# Nanobody design against a fungal DUF985 protein

The target is a DUF985 domain-containing protein from Basidiomycota.

Target sequence: MTTSPDYMSYTIPNSVLIKQLKMIQHTEGGFFAETDRQEEQVPSPWAVGKAMRPLATSIYYLLTPDEPSGVFHMNKSATMHVLHQGRAEYTLITPGTPPKVERKVMGPNIHAGEVLQLLVPTGVWKMSRLLPKDREAAASQEDGKECYGCLITEVVFPGFVWQDHAFLTPSGFFELFRDHDSPEARELIKHVKNE

Starting nanobody, numbered sequentially along the chain: QVQLQESGGGLVQAGGSLRLSCAASGRTGSTYDMGWFRQAPGKEREFVAAVYWNDGSTYNADSVKGRFTISRDNAKNTVSLQMNSLKPEDTAVYYCAAVRFPTANPDELNYWGQGTQVTVSS

In silico complex, binder last:
Amino acid sequence: MTTSPDYMSYTIPNSVLIKQLKMIQHTEGGFFAETDRQEEQVPSPWAVGKAMRPLATSIYYLLTPDEPSGVFHMNKSATMHVLHQGRAEYTLITPGTPPKVERKVMGPNIHAGEVLQLLVPTGVWKMSRLLPKDREAAASQEDGKECYGCLITEVVFPGFVWQDHAFLTPSGFFELFRDHDSPEARELIKHVKNE
Amino acid sequence: QVQLQESGGGLVQAGGSLRLSCAASGRTGSTYDMGWFRQAPGKEREFVAAVYWNDGSTYNADSVKGRFTISRDNAKNTVSLQMNSLKPEDTAVYYCAAVRFPTANPDELNYWGQGTQVTVSS
């Protein structure tokens, strides 16, 4: 009898990914490993003074049931996210009056409208998480911590430097949603880093 | 919005020093990268130095590297530019700028001060 696999064939266990790809915990949540940093430097159109940046950088990024969500952050550079296995929900907030909130699932079920690639433009706040039902499924199974997650590659161009990164703060969130308080905004604040 | 006010400009002899200051008012608690630009008569505005909000790191234009030091008082949301070993070529109107992070769109979130004149006599 056909059953859905653990989110459509979650093939590589999380502990194997972390060990073999030499991943470490990320300050945004989840695990990461840098895979490339181009030696070529370019002036960034988004950085103050067109400061020089690597041409591009890339990382692996992994959410697991033990590290199931990130926090809102942004980069001045654009970031392409490319799925390897599993799924996660991405929440994107584009600043504006009102701010635009979008939710997209990165995952292998393209028939359900999940996406294999996600480009996040400059200046867009993003966070990702395992879906609640996937966390529940993982918790109900003895090996669930190994069989649920989301592994992606992120490519940042111009390449990542910390000067281009920011976490969303509570005060920044209230500036973003000052005149548009809603049940959705009250839920989103839970994913804002308090420091 | 953010308002920026520069101070500390003036006349100084070559080899001398000046310290510029920029006070930000209006929105507080937002993240801003801060910087200094300058414009000499007949020239385009050029970048001088920046300090980044997230880690306080700095970036200087090659023309002022080793002579100018940007610094930031996070509690007061002010930024300063210590200018040493001044040259006549440093003569310009100096502008403070703030770029609101998370939006790096220059058309929406770049804020500029009115400028302060620095004149370096030979």

All structures and effects on binding described here come from computational prediction, not from experiments.

## 1. Y52->E + D55->G + F101->I

The first mutant combines Y52->E + D55->G in the nanobody's CDR2 with F101->I in CDR3, and it ranks lower than the starting design. It removes two aromatic rings, moves a negative charge along CDR2 and adds a flexible glycine. Neither design is placed reliably on the target, so contacts cannot explain the result. The starting design remains the baseline.

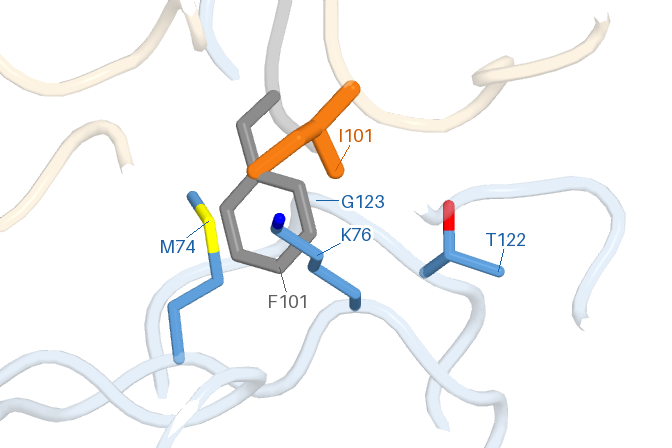
F101->I near target M74, K76, T122 and G123, with the old binder laid onto the new pose, the old side chain in gray, the new one in orange and target residues in blue. Here and below, any dashes link polar atoms that lie close in one sampled model; the discussion ignores those that don't recur across predictions.

## 2. N54->L

N54->L in CDR2 is expected to hurt binding. Leucine is close to asparagine in size, but its side chain cannot form hydrogen bonds. The lost amide may matter, although there is no dependable model of either complex to check this against.

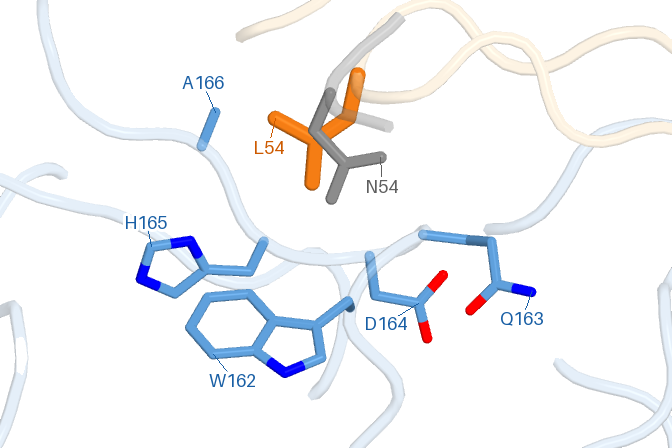
N54->L beside the target stretch from W162 to A166.

## 3. S57->N + F101->K + P102->T

Predicted binding is reduced by S57->N + F101->K + P102->T. CDR2 gains a larger polar residue, while CDR3 trades an aromatic ring for a positive charge and loses a proline that restricts its backbone. The nanobody's placement stays uncertain, and no single change can be blamed.

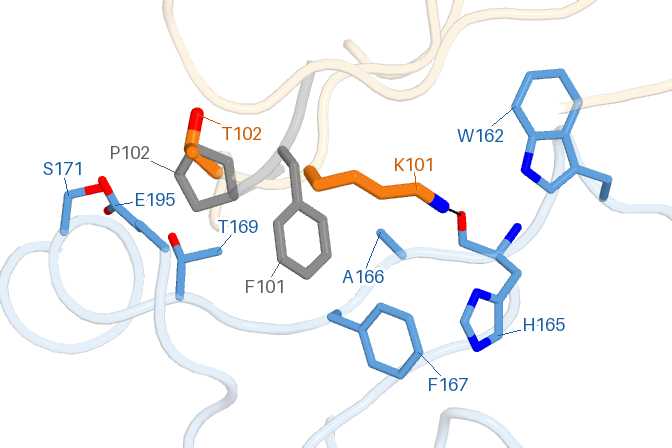
F101->K + P102->T, with the old binder laid onto the new pose, among target residues including W162, H165, A166 and F167.

## 4. S57->N

On its own, S57->N also ranks lower than the baseline. This CDR2 change replaces a small hydroxyl with a longer amide. With no trustworthy arrangement of the two proteins before or after, the structural cause is unknown.

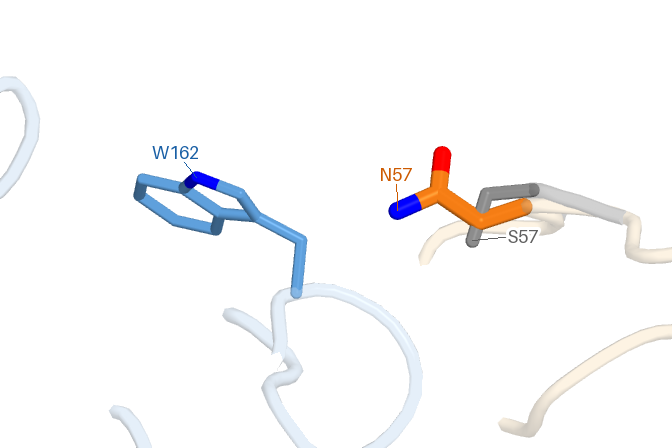
S57->N and target W162, with the old binder superimposed on the new pose.

## 5. T103->L

T103->L in CDR3 improves predicted binding. For the first time the nanobody takes a credible position on the target, with L103 grazing target M74, P95, G123 and W125. Leucine is chemically suited to this largely nonpolar patch, but such light contact does not establish it as an anchor. This mutant becomes the baseline.

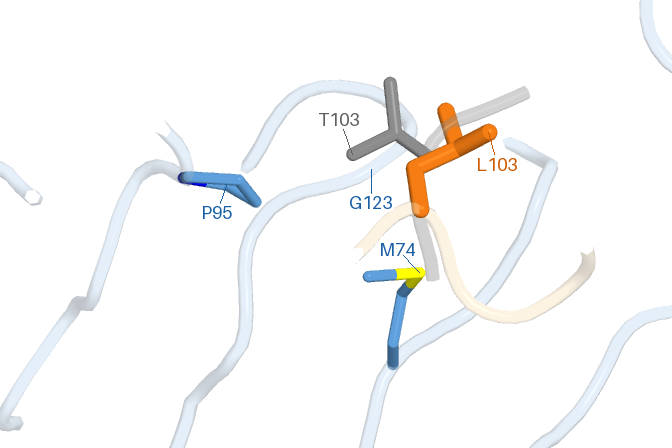
T103->L with target M74, P95 and G123.

## 6. V99->T

The CDR3 change V99->T ranks lower than the new baseline. Binder V99 rests against V48 in a target loop, whereas the mutant has no well-defined position. Threonine has nearly the shape of valine, with a hydroxyl replacing one methyl. That polarity may be unwelcome beside target V48, at least in this sequence background.

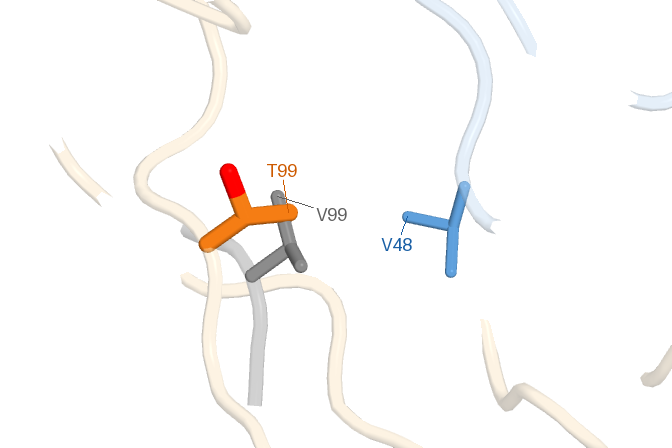
V99->T next to target V48.

## 7. Y52->S

Predicted binding is sharply reduced by Y52->S in CDR2. In the baseline, Y52 hydrogen-bonds to the backbone of target V48 and leans on target Q163, linking two separate stretches of the target chain. With serine, the model no longer settles on a complex. Serine keeps a hydroxyl, so the reach and packing surface of the aromatic ring are probably what is missed.

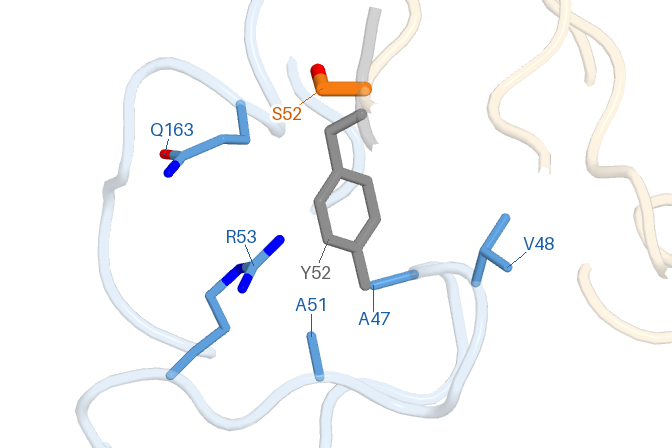
Y52->S among target A47, V48, A51, R53 and Q163.

## 8. R27->F + Y59->V + L103->I

R27->F + Y59->V + L103->I, one change in each CDR, is expected to hurt. In the baseline, binder R27 forms a salt bridge with target E175, though it also lies near the like-charged target R178. Binder Y59 lies against target A51, and L103 brushes the patch around target M74.

The mutant cannot be placed with confidence. Phenylalanine cannot keep the salt bridge and valine has less reach than tyrosine, but neither effect can be separated from the altered branching at position 103.

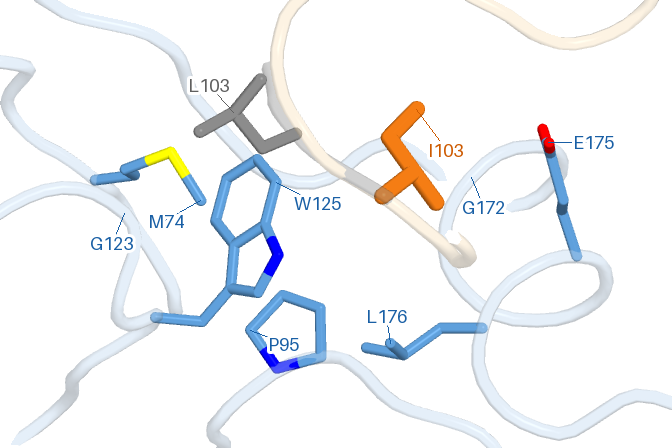
L103->I with target residues including M74, P95, G123 and W125.

## 9. N54->I

With N54->I, the nanobody ranks far lower. Baseline N54 hydrogen-bonds to the backbone of target W162 and H165 and sits against target Q163, while the mutant lacks a reliable binding mode. A hydrocarbon side chain cannot satisfy those backbone groups, which suggests that this site needs the amide. The earlier result with leucine fits that reading.

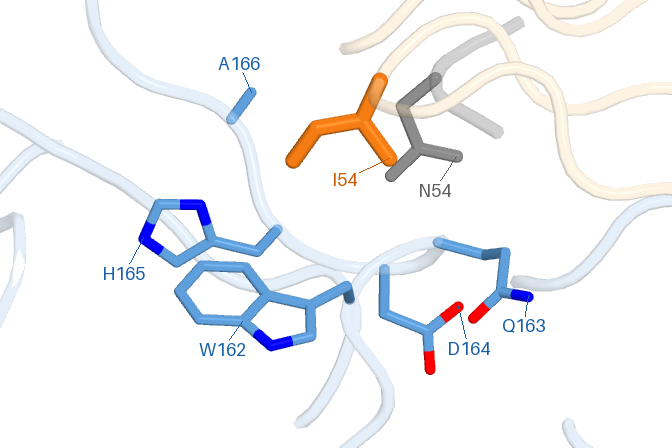
N54->I alongside target W162, Q163, D164, H165 and A166.

## 10. Y52->I + S57->N + P106->Y

Y52->I + S57->N + P106->Y greatly reduces predicted binding. Before the changes, binder Y52 hydrogen-bonds to the target V48 backbone, binder S57 hydrogen-bonds to target Q163, and P106 in CDR3 has no lasting contact. Afterward the whole placement is uncertain. The CDR2 changes are plausible causes, since both positions have also fared worse when changed alone, but their shares are unknown. The baseline still carries only T103->L.

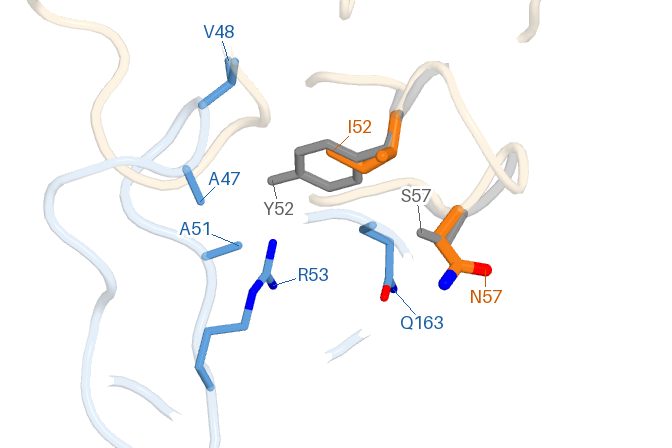
Y52->I + S57->N near target A47, V48, A51, R53 and Q163, with the mutant laid onto the earlier design's pose.

## 11. T31->L + V99->T + L103->T

The mutant T31->L + V99->T + L103->T ranks higher and becomes the baseline. Position 31 in CDR1 has no consistent target contact with either residue. T99 touches target V48 more lightly than valine does, and the restored T103 skims target W46 and T122 instead of the M74 patch.

Other binder residues adjust. S30 now meets target E175, and Y32 settles against target W125 and A166. Meanwhile N54 loses its hydrogen bond to the target H165 backbone, and P102 leaves target M74.

V99->T alone ranks lower, and L103->T undoes an earlier gain, so these changes seem to depend on their context. T31->L may help by reshaping CDR1, but no mutant isolates it.

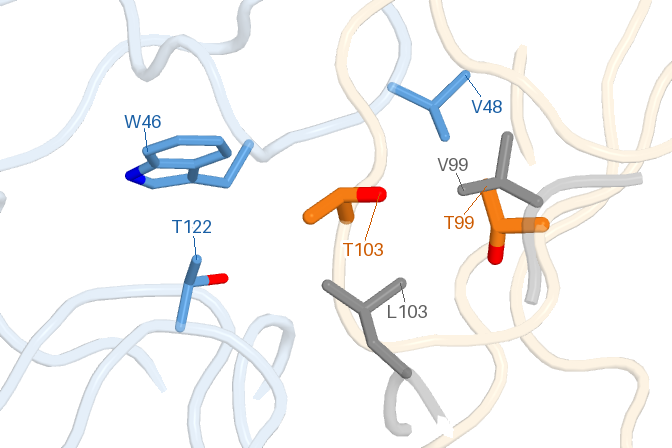
V99->T + L103->T with target W46, V48 and T122, the old binder being laid onto the new pose.

## 12. L109->I

Predicted binding is greatly improved by L109->I in CDR3. Neither isomer keeps steady contact with the target, so direct contacts at this position do not explain the gain.

The nanobody does shift on the target. Binder P102 comes to rest against target W46, M74 and K76, while binder Y32, W53 and N54 give up packing against target A166, T169 and W162, respectively. Isoleucine branches closer to the backbone than leucine and may favor a CDR3 shape that seats P102 better. The change is carried forward into the baseline.

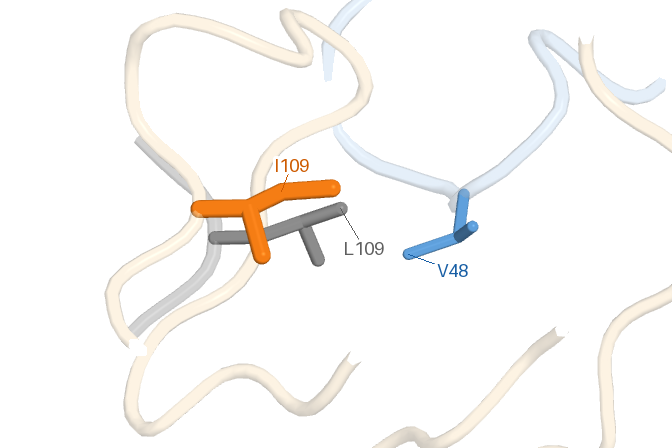
L109->I shown with target V48.

## 13. N54->D

N54->D is expected to hurt binding badly. In the current baseline, N54 again hydrogen-bonds to the backbone of target H165 and fits against H165 and A166. The aspartate mutant finds no convincing position. Aspartate has almost the same shape, but it is negatively charged and its side chain cannot donate a hydrogen bond. Together with the leucine and isoleucine results, this points to a need for a neutral donor.

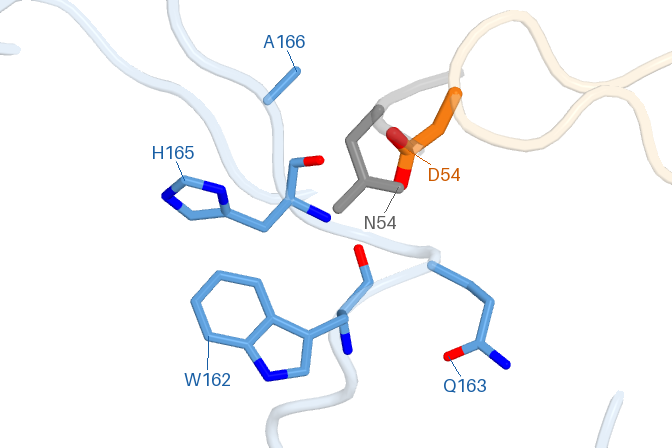
N54->D beside target W162, Q163, H165 and A166.

## 14. Y59->R

Y59->R in CDR2 ranks far lower than the baseline. Tyrosine lies against target G49 and A51, small loop residues that let a flat ring approach closely. With arginine, the complex is no longer modelled reliably. A flexible, charged side chain is probably a poor substitute for that ring, as the shorter valine may be in mutant 8.

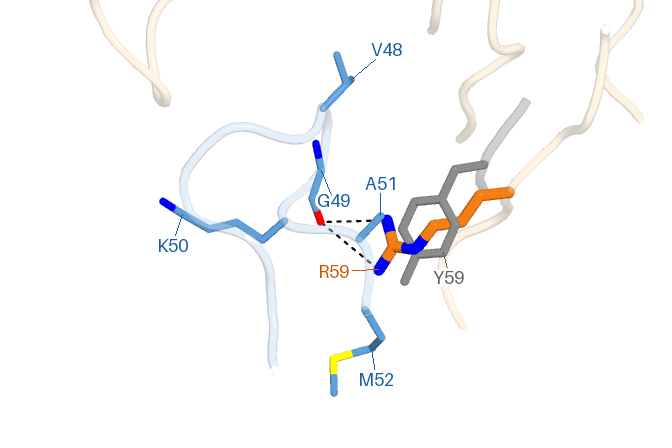
Y59->R with the target segment from V48 to M52.

## 15. S57->G + T103->V + A104->V

Predicted binding is strongly reduced by S57->G + T103->V + A104->V. Position 57 only grazes target Q163 with either residue. In the baseline, the backbones of binder T103 and A104 hydrogen-bond to those of target W46 and P45, respectively, and A104 nestles against target P45 and K50. In the mutant, V103 merely brushes W46 and V104 has no stable contact.

The nanobody shifts, and P102 loses its packing against target W46 and M74. New contacts, such as binder L31 on target W125, apparently do not compensate. Extra bulk at 104 may pry the backbones apart, though the three changes are not tested separately.

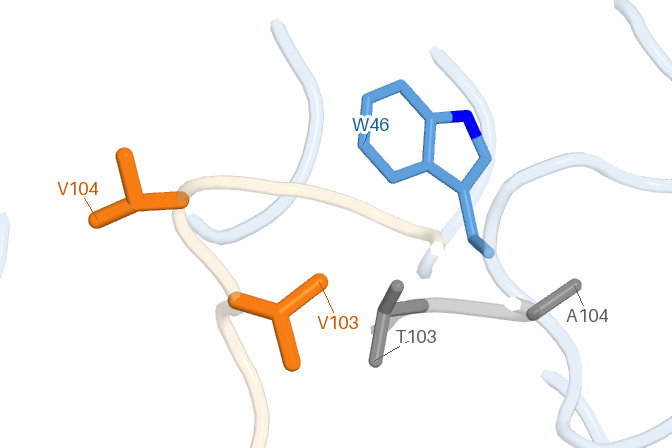
T103->V + A104->V near target W46, with the old binder superimposed on the new pose.

## The best design

The best design is mutant 12, which differs from the start by T31->L + V99->T + L109->I. It ranks far higher than the starting nanobody, and its interface is predicted with moderate confidence.

Final sequence: QVQLQESGGGLVQAGGSLRLSCAASGRTGSLYDMGWFRQAPGKEREFVAAVYWNDGSTYNADSVKGRFTISRDNAKNTVSLQMNSLKPEDTAVYYCAATRFPTANPDEINYWGQGTQVTVSS

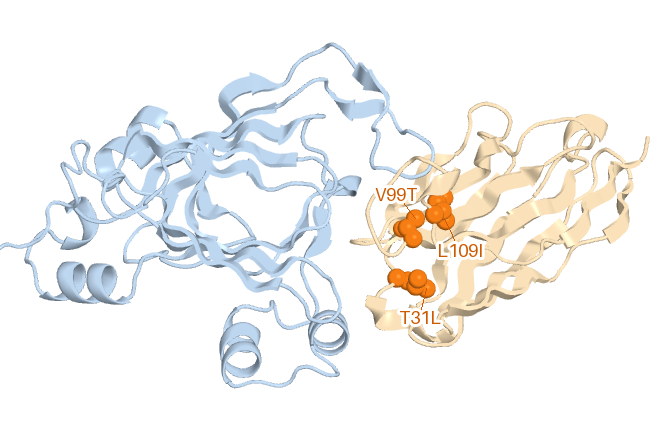
The whole final complex, with the target in pale blue, the binder in pale orange and the side chains that differ from the start as orange spheres.

## What this target wants from a binder

The predictions favor an aromatic, nonpolar surface around the target loop from P45 to A51. Binder F37 and F47 in the framework join A50 and Y52 around target V48, while Y59 covers target G49 and A51. Tyrosine is preferred at both 52 and 59 over the smaller or charged replacements tried.

CDR3 pairs with the same loop through the backbones of T103 and A104, where a small residue at 104 appears safest. Binder P102 packs among target W46, M74, K76 and G123, and F101 meets target P95.

At target H165 and A166, the predictions favor binder W53 for packing and the neutral amide of N54 for hydrogen bonding. Aliphatic or acidic residues at 54 are best avoided. In CDR1, the acidic D33 forms a salt bridge with target K76 and the aromatic Y32 rests on target W125, although neither is varied here.

The retained changes all lie at positions with little or no direct contact. The predictions therefore favor preserving the main contact residues and tuning the loop positions around them, judging each change in the sequence that will carry it.